# Binder substitutions on an Adlercreutzia winged helix-turn-helix domain

Target, a winged helix-turn-helix domain-containing protein from Adlercreutzia: MNVRTGNVRLAGKRVELTPKESRIMAVLASHPGEVYSKRDLIEEIWGEEYLDSSIAISVYIRRIRAKLEPDPSEPRYVQTVWHCGYRLADEEDEKRDSSGE

Starting design, an 88-residue minibinder: SNEERLRLIRRDRRMIRELRRLRKDHRVSIREVREEIRQVRASNASSEKSLYREAMLLYELSELQRERDQQLKFERRVVRRYRRRLRQ

Here is the predicted structure of the unmutated complex.
């Protein structure tokens, strides 16, 4: 999976993300495997003045998963870490999940 | 300064517009998650996978509901601040 400037390719098909969705993916993809809290994402994408807003990051994650995941109910790439936040699967996770593909 | 005041007024206006849009998106997502929970429960599946999926959806719903309440409180604070700055 490649993440680039507002457009993401999955299985050769171009997937269009909205600006906020693209920003979220860019943050997650900057350090695959690293867990980003909702607070981290709010600060990076909306800024400090929104930190107390409790913006529902999960709304955007659901939309991203609907566009990128083969089965959004069993996300393979954009993962929830319960009570901590979200992460993008890193290369080691992708190799384990793909089983020699 | 008056320039800084005007800049902050414009920022507050932008924030209010964004928060109102997010509130609409939030309501839609709560409805969607509730519907997905109904679907998982109706599937007659009792597998470990099905139970985990329901737990994940319930967790997400709880988070959305808490965030909805907090986001409304924050929006009210921004609106109050915006109105105060306009009156100066």
């Amino acid at each position: 999976m490649n993440v680039r400037t507002g457009n993401v390719r999955l299985a050769g098909k171009r997937v269009e993300l909205t600006p906020k969705e693209s920003r979220i993916m860019a943050v997650l993809a900057s350090h695959p495997g690293e867990v980003y809290s909702k607070r981290d994402l709010i600060e990076e994408i909306w800024g400090e003045e929104y930190l107390d807003s409790s913006i529902a990051i999960s709304v955007y994650i659901r939309r991203i998963r609907a566009k990128l995941e083969p089965d959004p109910s069993e996300p393979r790439y954009v993962q929830t870490v319960w009570h901590c936040g979200y992460r993008l699967a890193d290369e080691e996770d992708e190799k384990r999940d793909s089983s020699g593909e | 300064s008056n320039e800084e005041r005007l800049r902050l007024i414009r920022r507050d206006r932008r924030m209010i517009r964004e928060l109102r849009r997010l509130r609409k998106d939030h309501r839609v997502s709560i409805r969607e998650v509730r519907e997905e929970i109904r679907q998982v429960r109706a599937s007659n599946a009792s597998s470990e996978k099905s139970l985990y999926r329901e737990a994940m959806l319930l967790y997400e719903l709880s988070e959305l509901q808490r965030e909805r309440d907090q986001q409304l409180k924050f929006e009210r604070r921004v609106v109050r601040r915006y109105r105060r700055r306009l009156r100066q």

## The site

Winged helix-turn-helix domains typically bind DNA. The starting design gripped this one with two helices. Helix 1 ran past target residues Trp46, Glu49, Tyr50, Ile55 and Tyr60, and on to the basic pair Arg62 and Arg63. Helix 2 covered target Lys38, the loop from Asp52 to Ala56, and a patch formed by Ser73, Glu74, Thr80, Trp82 and His83. The site therefore mixed positive charge, aromatic surface and a polar loop.

No one measured binding here: the structures and the effects described are all computed by a structure prediction model. Each mutant was compared with the best design so far, which changed only when a mutant was predicted to be better.

## p.Arg53Phe and p.Phe74Asn

Both substitutions fell in helix 2. Arg53 had packed against target Ser73, and Phe74 against target Asp52 and Ser53. What the pair did, basically, was reduce predicted binding, and by a large margin, so neither was kept. The model did not settle on a clear placement for this mutant, so its new contacts could not be read. Losing the aromatic ring at 74 may have contributed, but the two changes were not separated.

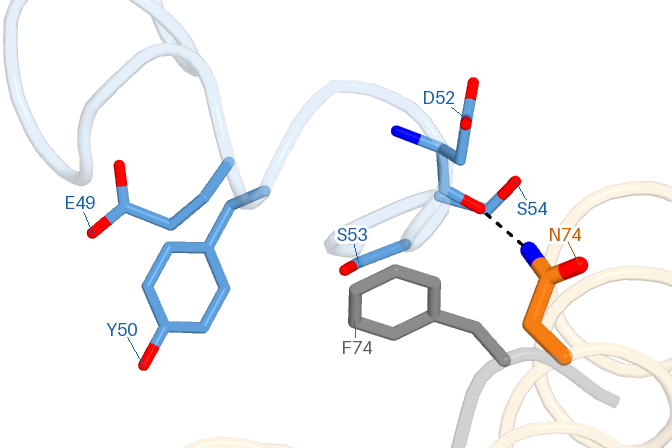
Close-up of p.Phe74Asn (old side chain gray, new one orange) with target Glu49, Tyr50, Asp52, Ser53 and Ser54 in blue. Throughout, dashed lines are the polar contacts of just the one model drawn; a bond that most other predictions lack is treated as absent in the text.

## p.Val33Asp and p.Met56Trp

Val33 in helix 1 had packed on target Arg62; Met56 in helix 2 had packed on target Thr80 and Trp82. Against the target, this pair made for a much worse predicted binder, and it was dropped. Asp33 did form a salt bridge with Arg62, but Trp56 kept only Trp82, and the binder's Asp25 lost its contacts with target Arg63. The bulk of tryptophan may have fitted poorly, though the contacts do not settle which change did the harm.

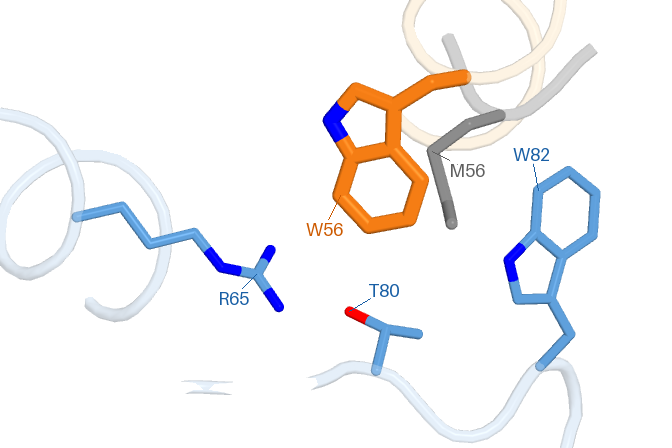
Close-up of p.Met56Trp with target Arg65, Thr80 and Trp82.

## p.Met15Lys

Met15, in helix 1, had packed on target Glu49 and Tyr50. Lysine in its place was expected to lower affinity for the target, and the best design so far stood. Lys15 made only slight contact with Tyr50 and no salt bridge with Glu49. The likely cost was nonpolar packing given up without a charge pair in return.

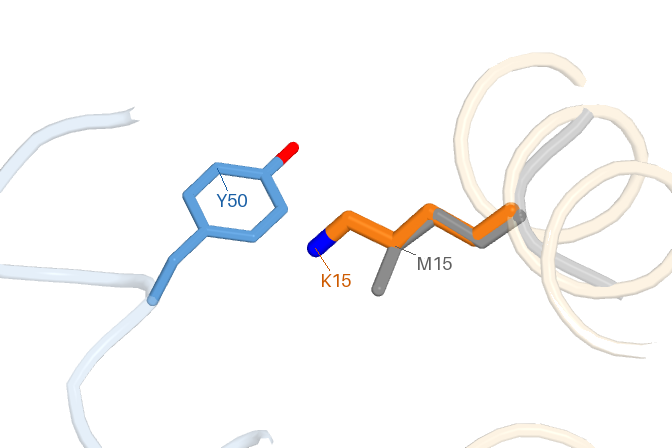
Close-up of p.Met15Lys, with the old binder laid onto the new pose, beside target Tyr50.

## p.Asp25Met and p.Glu35Arg

In helix 1, Asp25 had packed on target Arg63 and formed a salt bridge with it, while Glu35 had no steady contact with the target. Applied to the best design so far, the pair favored binding in the model, and both substitutions were carried forward. Met25 turned to target Val59 and Tyr60, and Arg35 still touched nothing steadily. Nonpolar packing by Met25 may have been worth more than the lost salt bridge, but no mutant isolated it.

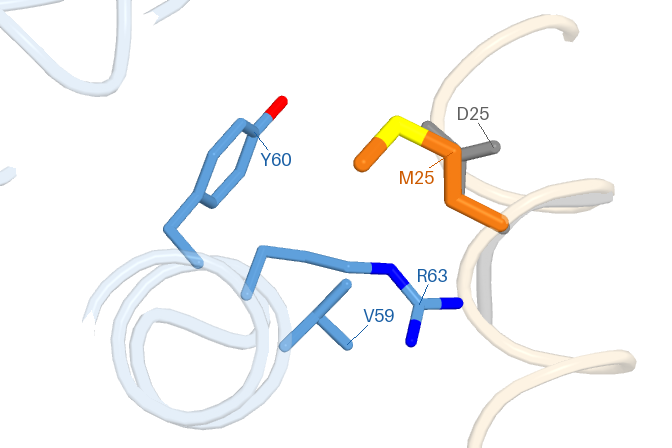
Close-up of p.Asp25Met with target Val59, Tyr60 and Arg63.

## p.Arg21Leu and p.Ser29Lys

Arg21 had made a hydrogen bond to target Tyr60, and Ser29 had only grazed target Val59; both sit in helix 1. Against the target, this mutant was predicted to perform far worse than the best design so far, and it was set aside. Leu21 had no steady contact. Lys29 packed on Val59 and Arg62, which put two positive charges close together. That repulsion, the lost hydrogen bond, or both could explain the drop.

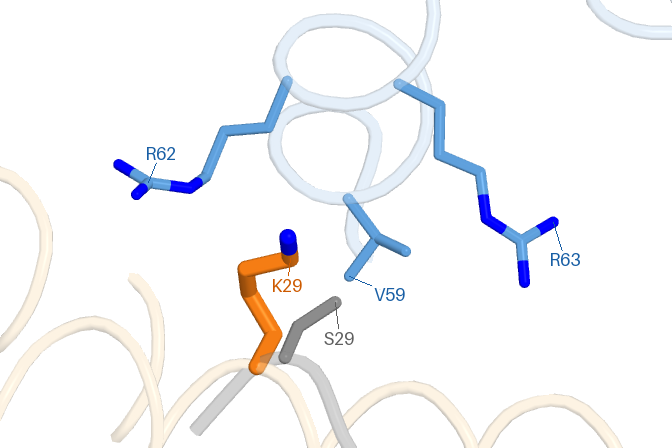
Close-up of p.Ser29Lys with target Val59, Arg62 and Arg63.

## p.Met15Gly and p.Glu67Ile

Met15 again packed on target Glu49 and Tyr50. Glu67, in helix 2, paired with target Lys38 and packed on target Ala56. This mutant was predicted to bind the target about as well as before, so the best design so far was retained. Gly15 barely reached Trp46 and Tyr50, while Ile67 packed on Ser54 and Ala56. The new nonpolar contact may have offset the losses, but the pair cannot show what either change did alone.

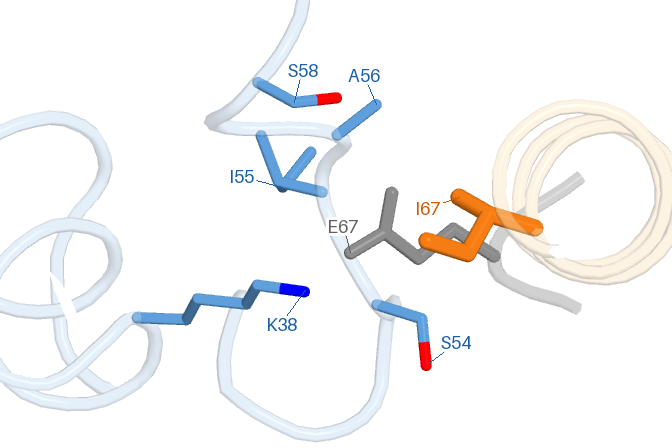
Close-up of p.Glu67Ile with target Lys38, Ser54, Ile55, Ala56 and Ser58.

## p.Glu18Tyr and p.Leu19Gln

Neighbors in helix 1, Glu18 had hydrogen-bonded to target Trp46 and packed on it and Tyr50, and Leu19 had packed on Tyr50. What the two substitutions did, basically, was reduce predicted binding, and they were not kept. Tyr18 still packed on Tyr50 but lost Trp46, and Gln19 only brushed Ser53. Weaker contact with the aromatic residues is a plausible cause, shared between the two.

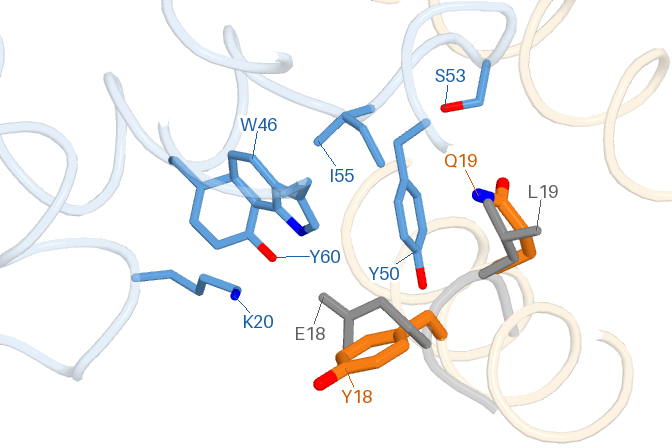
Close-up of p.Glu18Tyr and p.Leu19Gln with target Lys20, Trp46, Tyr50, Ser53, Ile55 and Tyr60.

## p.Glu63Ala and p.Phe74Tyr

In helix 2, Glu63 had formed a salt bridge with target Lys38, and Phe74 had packed on target Asp52 and Ser53. Against the target, the pair made for a far worse predicted binder, so it was rejected. Tyr74 kept the old packing and added a hydrogen bond to the backbone of Glu49, but Ala63 touched nothing steadily. Leaving Lys38 without this partner may have been the larger cost, though the pair does not prove it.

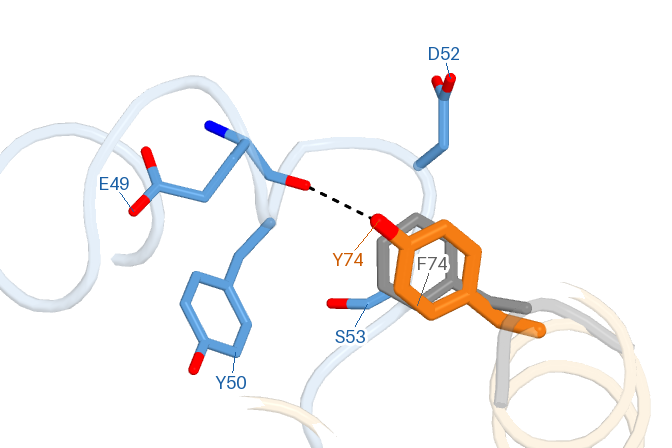
Close-up of p.Phe74Tyr with target Glu49, Tyr50, Asp52 and Ser53.

## p.Glu18Lys

Glu18 was changed again, this time alone, from the same contacts with target Trp46 and Tyr50. Lysine here was expected to lower affinity for the target, and the substitution was not adopted. Lys18 made no steady contact. The simplest reading is that the lost contacts were not replaced, even though other binder residues gained a few.

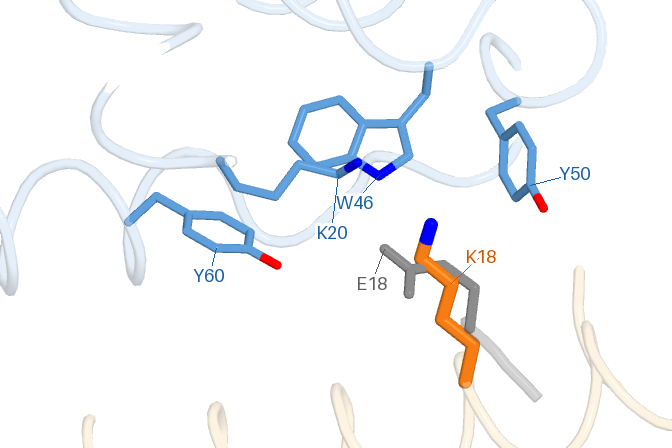
Close-up of p.Glu18Lys with target Lys20, Trp46, Tyr50 and Tyr60.

## p.Met56Phe

By this point Met56 packed on target Trp82 alone. Applied to the best design so far, phenylalanine favored binding in the model, and it was carried forward. Phe56 packed on Ser73, Pro75 and Trp82, and the binder's Arg53 gained a salt bridge with target Asp71. A flat aromatic ring probably suited this patch of proline and tryptophan.

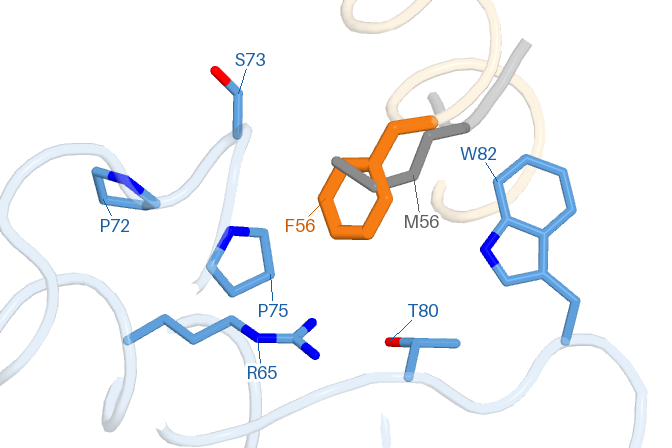
Close-up of p.Met56Phe with target Arg65, Pro72, Ser73, Pro75, Thr80 and Trp82.

## p.Glu63Arg

Glu63 still held its salt bridge with target Lys38. Against the target, the arginine mutant was predicted to perform far worse than the best design so far, which stayed in place. Arg63 packed on Ser58 and hydrogen-bonded to Tyr86. Those contacts probably could not make up for replacing an attractive charge with a repulsive one near Lys38.

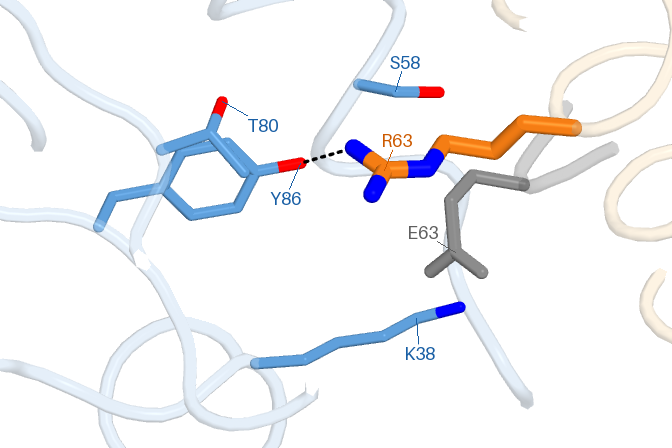
Close-up of p.Glu63Arg with target Lys38, Ser58, Thr80 and Tyr86.

## p.Arg77Tyr

Arg77, near the end of helix 2, only grazed target Asp52. The tyrosine mutant was predicted to bind the target about as well, and the substitution was not carried forward. Tyr77 had no steady contact. With so little touching beforehand, there was probably little to lose.

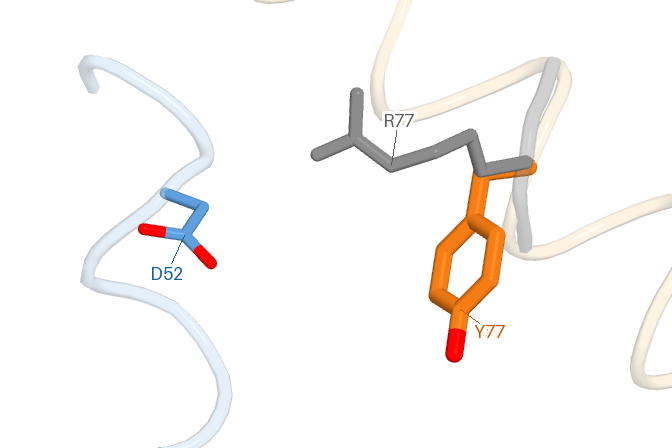
Close-up of p.Arg77Tyr with target Asp52.

## p.Ala55Pro and p.Tyr59Phe

In helix 2, Ala55 had only brushed target Trp82. Tyr59 had packed on target Thr80, Trp82 and His83 and hydrogen-bonded to the backbone of His83. What this pair did, basically, was reduce predicted binding, so it was left out. Phe59 kept only Trp82, and Pro55 touched nothing steadily. The missing hydrogen bond or a proline within a helix could be responsible.

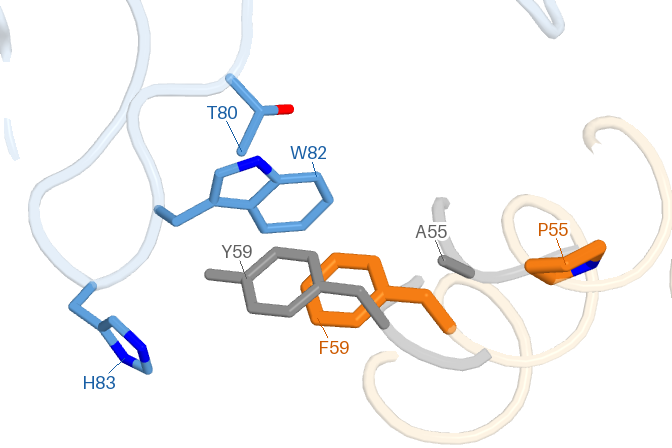
Close-up of p.Tyr59Phe and p.Ala55Pro with target Thr80, Trp82 and His83.

## p.Leu19Val and p.Glu67Lys

Leu19 had touched target Tyr50 only lightly. Glu67 had paired with target Lys38, packed on Ala56 and Ser58, and hydrogen-bonded to Ser58. Against the target, the two changes made for a much worse predicted binder, and neither was kept. Val19 kept the light touch, while Lys67 sat near Lys38 and packed on Ser54. Repulsion between the two lysines is the likelier cause, although the changes came together.

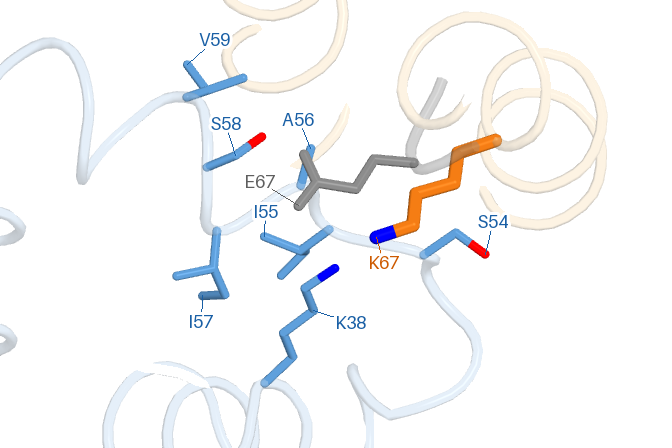
Close-up of p.Glu67Lys with target Lys38, Ser54, Ile55, Ala56, Ile57, Ser58 and Val59.

## p.Gln70Thr and p.Gln71Asn

These helix 2 neighbors faced the target's loop. Gln70 had packed on and hydrogen-bonded to Ser54; Gln71 had packed on Ile55 and hydrogen-bonded to the backbone of Ala56. The pair was expected to raise affinity for the target, and both substitutions were carried forward. Thr70 packed on Ser53 and Ser54, and Asn71 packed on Ile55 and hydrogen-bonded to the backbone of Ser54 and Ile55. Shorter polar side chains may have suited the loop better, but their shares are unknown.

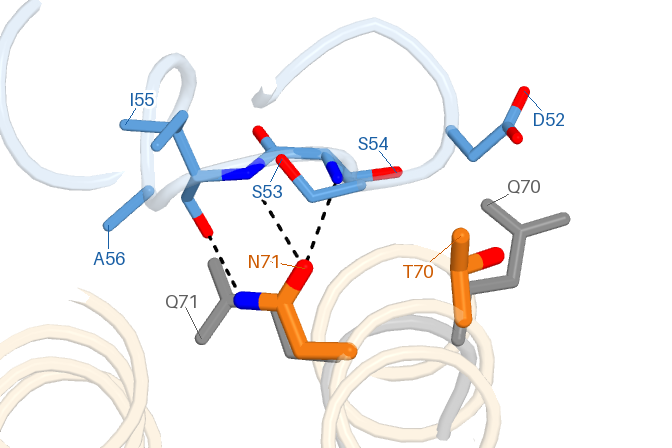
Close-up of p.Gln71Asn and p.Gln70Thr with target Asp52, Ser53, Ser54, Ile55 and Ala56.

## p.Lys49Gly

Lys49, in helix 2, had formed a salt bridge with target Glu74. Applied to the best design so far, glycine was binding-neutral in the model, and it was not adopted. Gly49 made no steady contact. The contacts alone do not explain why losing the salt bridge cost so little.

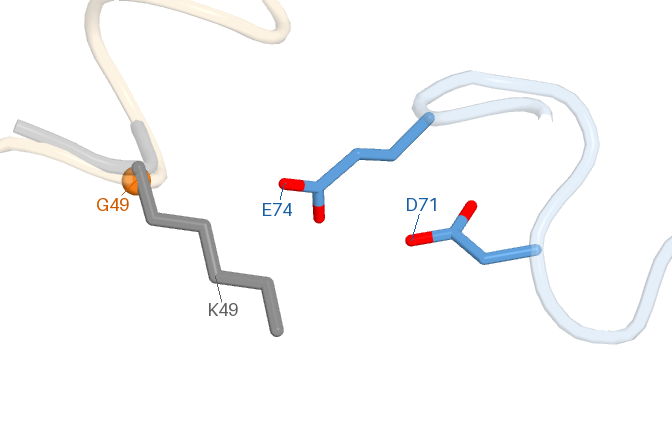
Close-up of p.Lys49Gly with target Asp71 and Glu74.

## p.Phe56Asn and p.Glu63Tyr

Phe56 had packed on target Ser73 and Pro75, and Glu63 had paired with target Lys38. Against the target, this mutant was predicted to perform far worse than the best design so far, and it was discarded. Asn56 had no steady contact; Tyr63 packed on Ser58 and hydrogen-bonded to Lys38. Losing the aromatic ring and the negative charge together fits the drop, without dividing the blame.

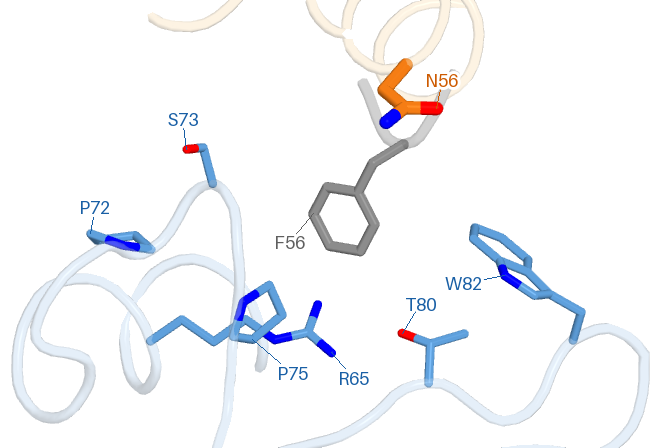
Close-up of p.Phe56Asn with target Arg65, Pro72, Ser73, Pro75, Thr80 and Trp82.

## The best design overall

The best design carried p.Asp25Met, p.Glu35Arg, p.Met56Phe, p.Gln70Thr and p.Gln71Asn, and was predicted to bind far better than the starting design: SNEERLRLIRRDRRMIRELRRLRKMHRVSIREVRREIRQVRASNASSEKSLYREAFLLYELSELQRERDTNLKFERRVVRRYRRRLRQ

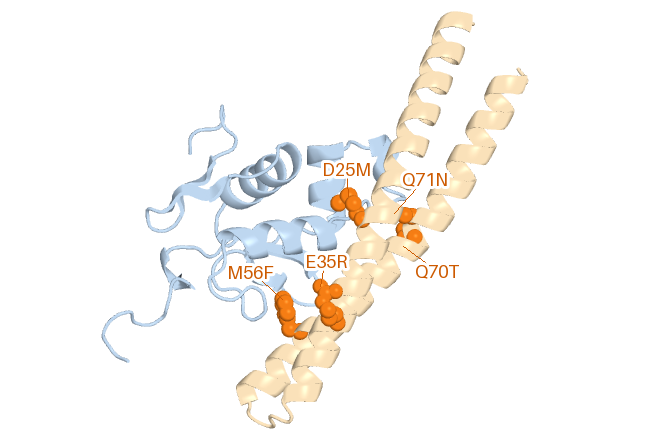
The whole final complex, target pale blue and binder pale orange, with side chains that differ from the start as orange spheres.

## What this target wants from a binder

The predictions favored a negative charge opposite target Lys38. Glutamate at 63 was the clearest case: arginine alone was far worse, and alanine and tyrosine fell just as hard in pairs. Lysine at 67 also came with a large drop, yet isoleucine there was tolerated alongside p.Met15Gly, so that position looked less strict.

At 56, facing Ser73, Pro75 and Trp82, the predictions favored phenylalanine over methionine. Tryptophan and asparagine appeared only in much worse pairs. Tyr59 beside it was best left alone, though its one test was shared with a proline.

On helix 1, Glu18 was worth keeping near Trp46 and Tyr50, and lysine was a poor choice at both 15 and 18. Methionine at 25, near Val59 and Tyr60, came with a gain, as did threonine at 70 and asparagine at 71 against the loop, each as part of a pair. Added positive charge near Arg62 was best avoided, with the doubt that p.Ser29Lys was never tried alone. Glu36 and Glu60, which paired with Arg62, were never changed, so their value remains untested. Positions 49 and 77 tolerated substitution and looked like the freest places to vary.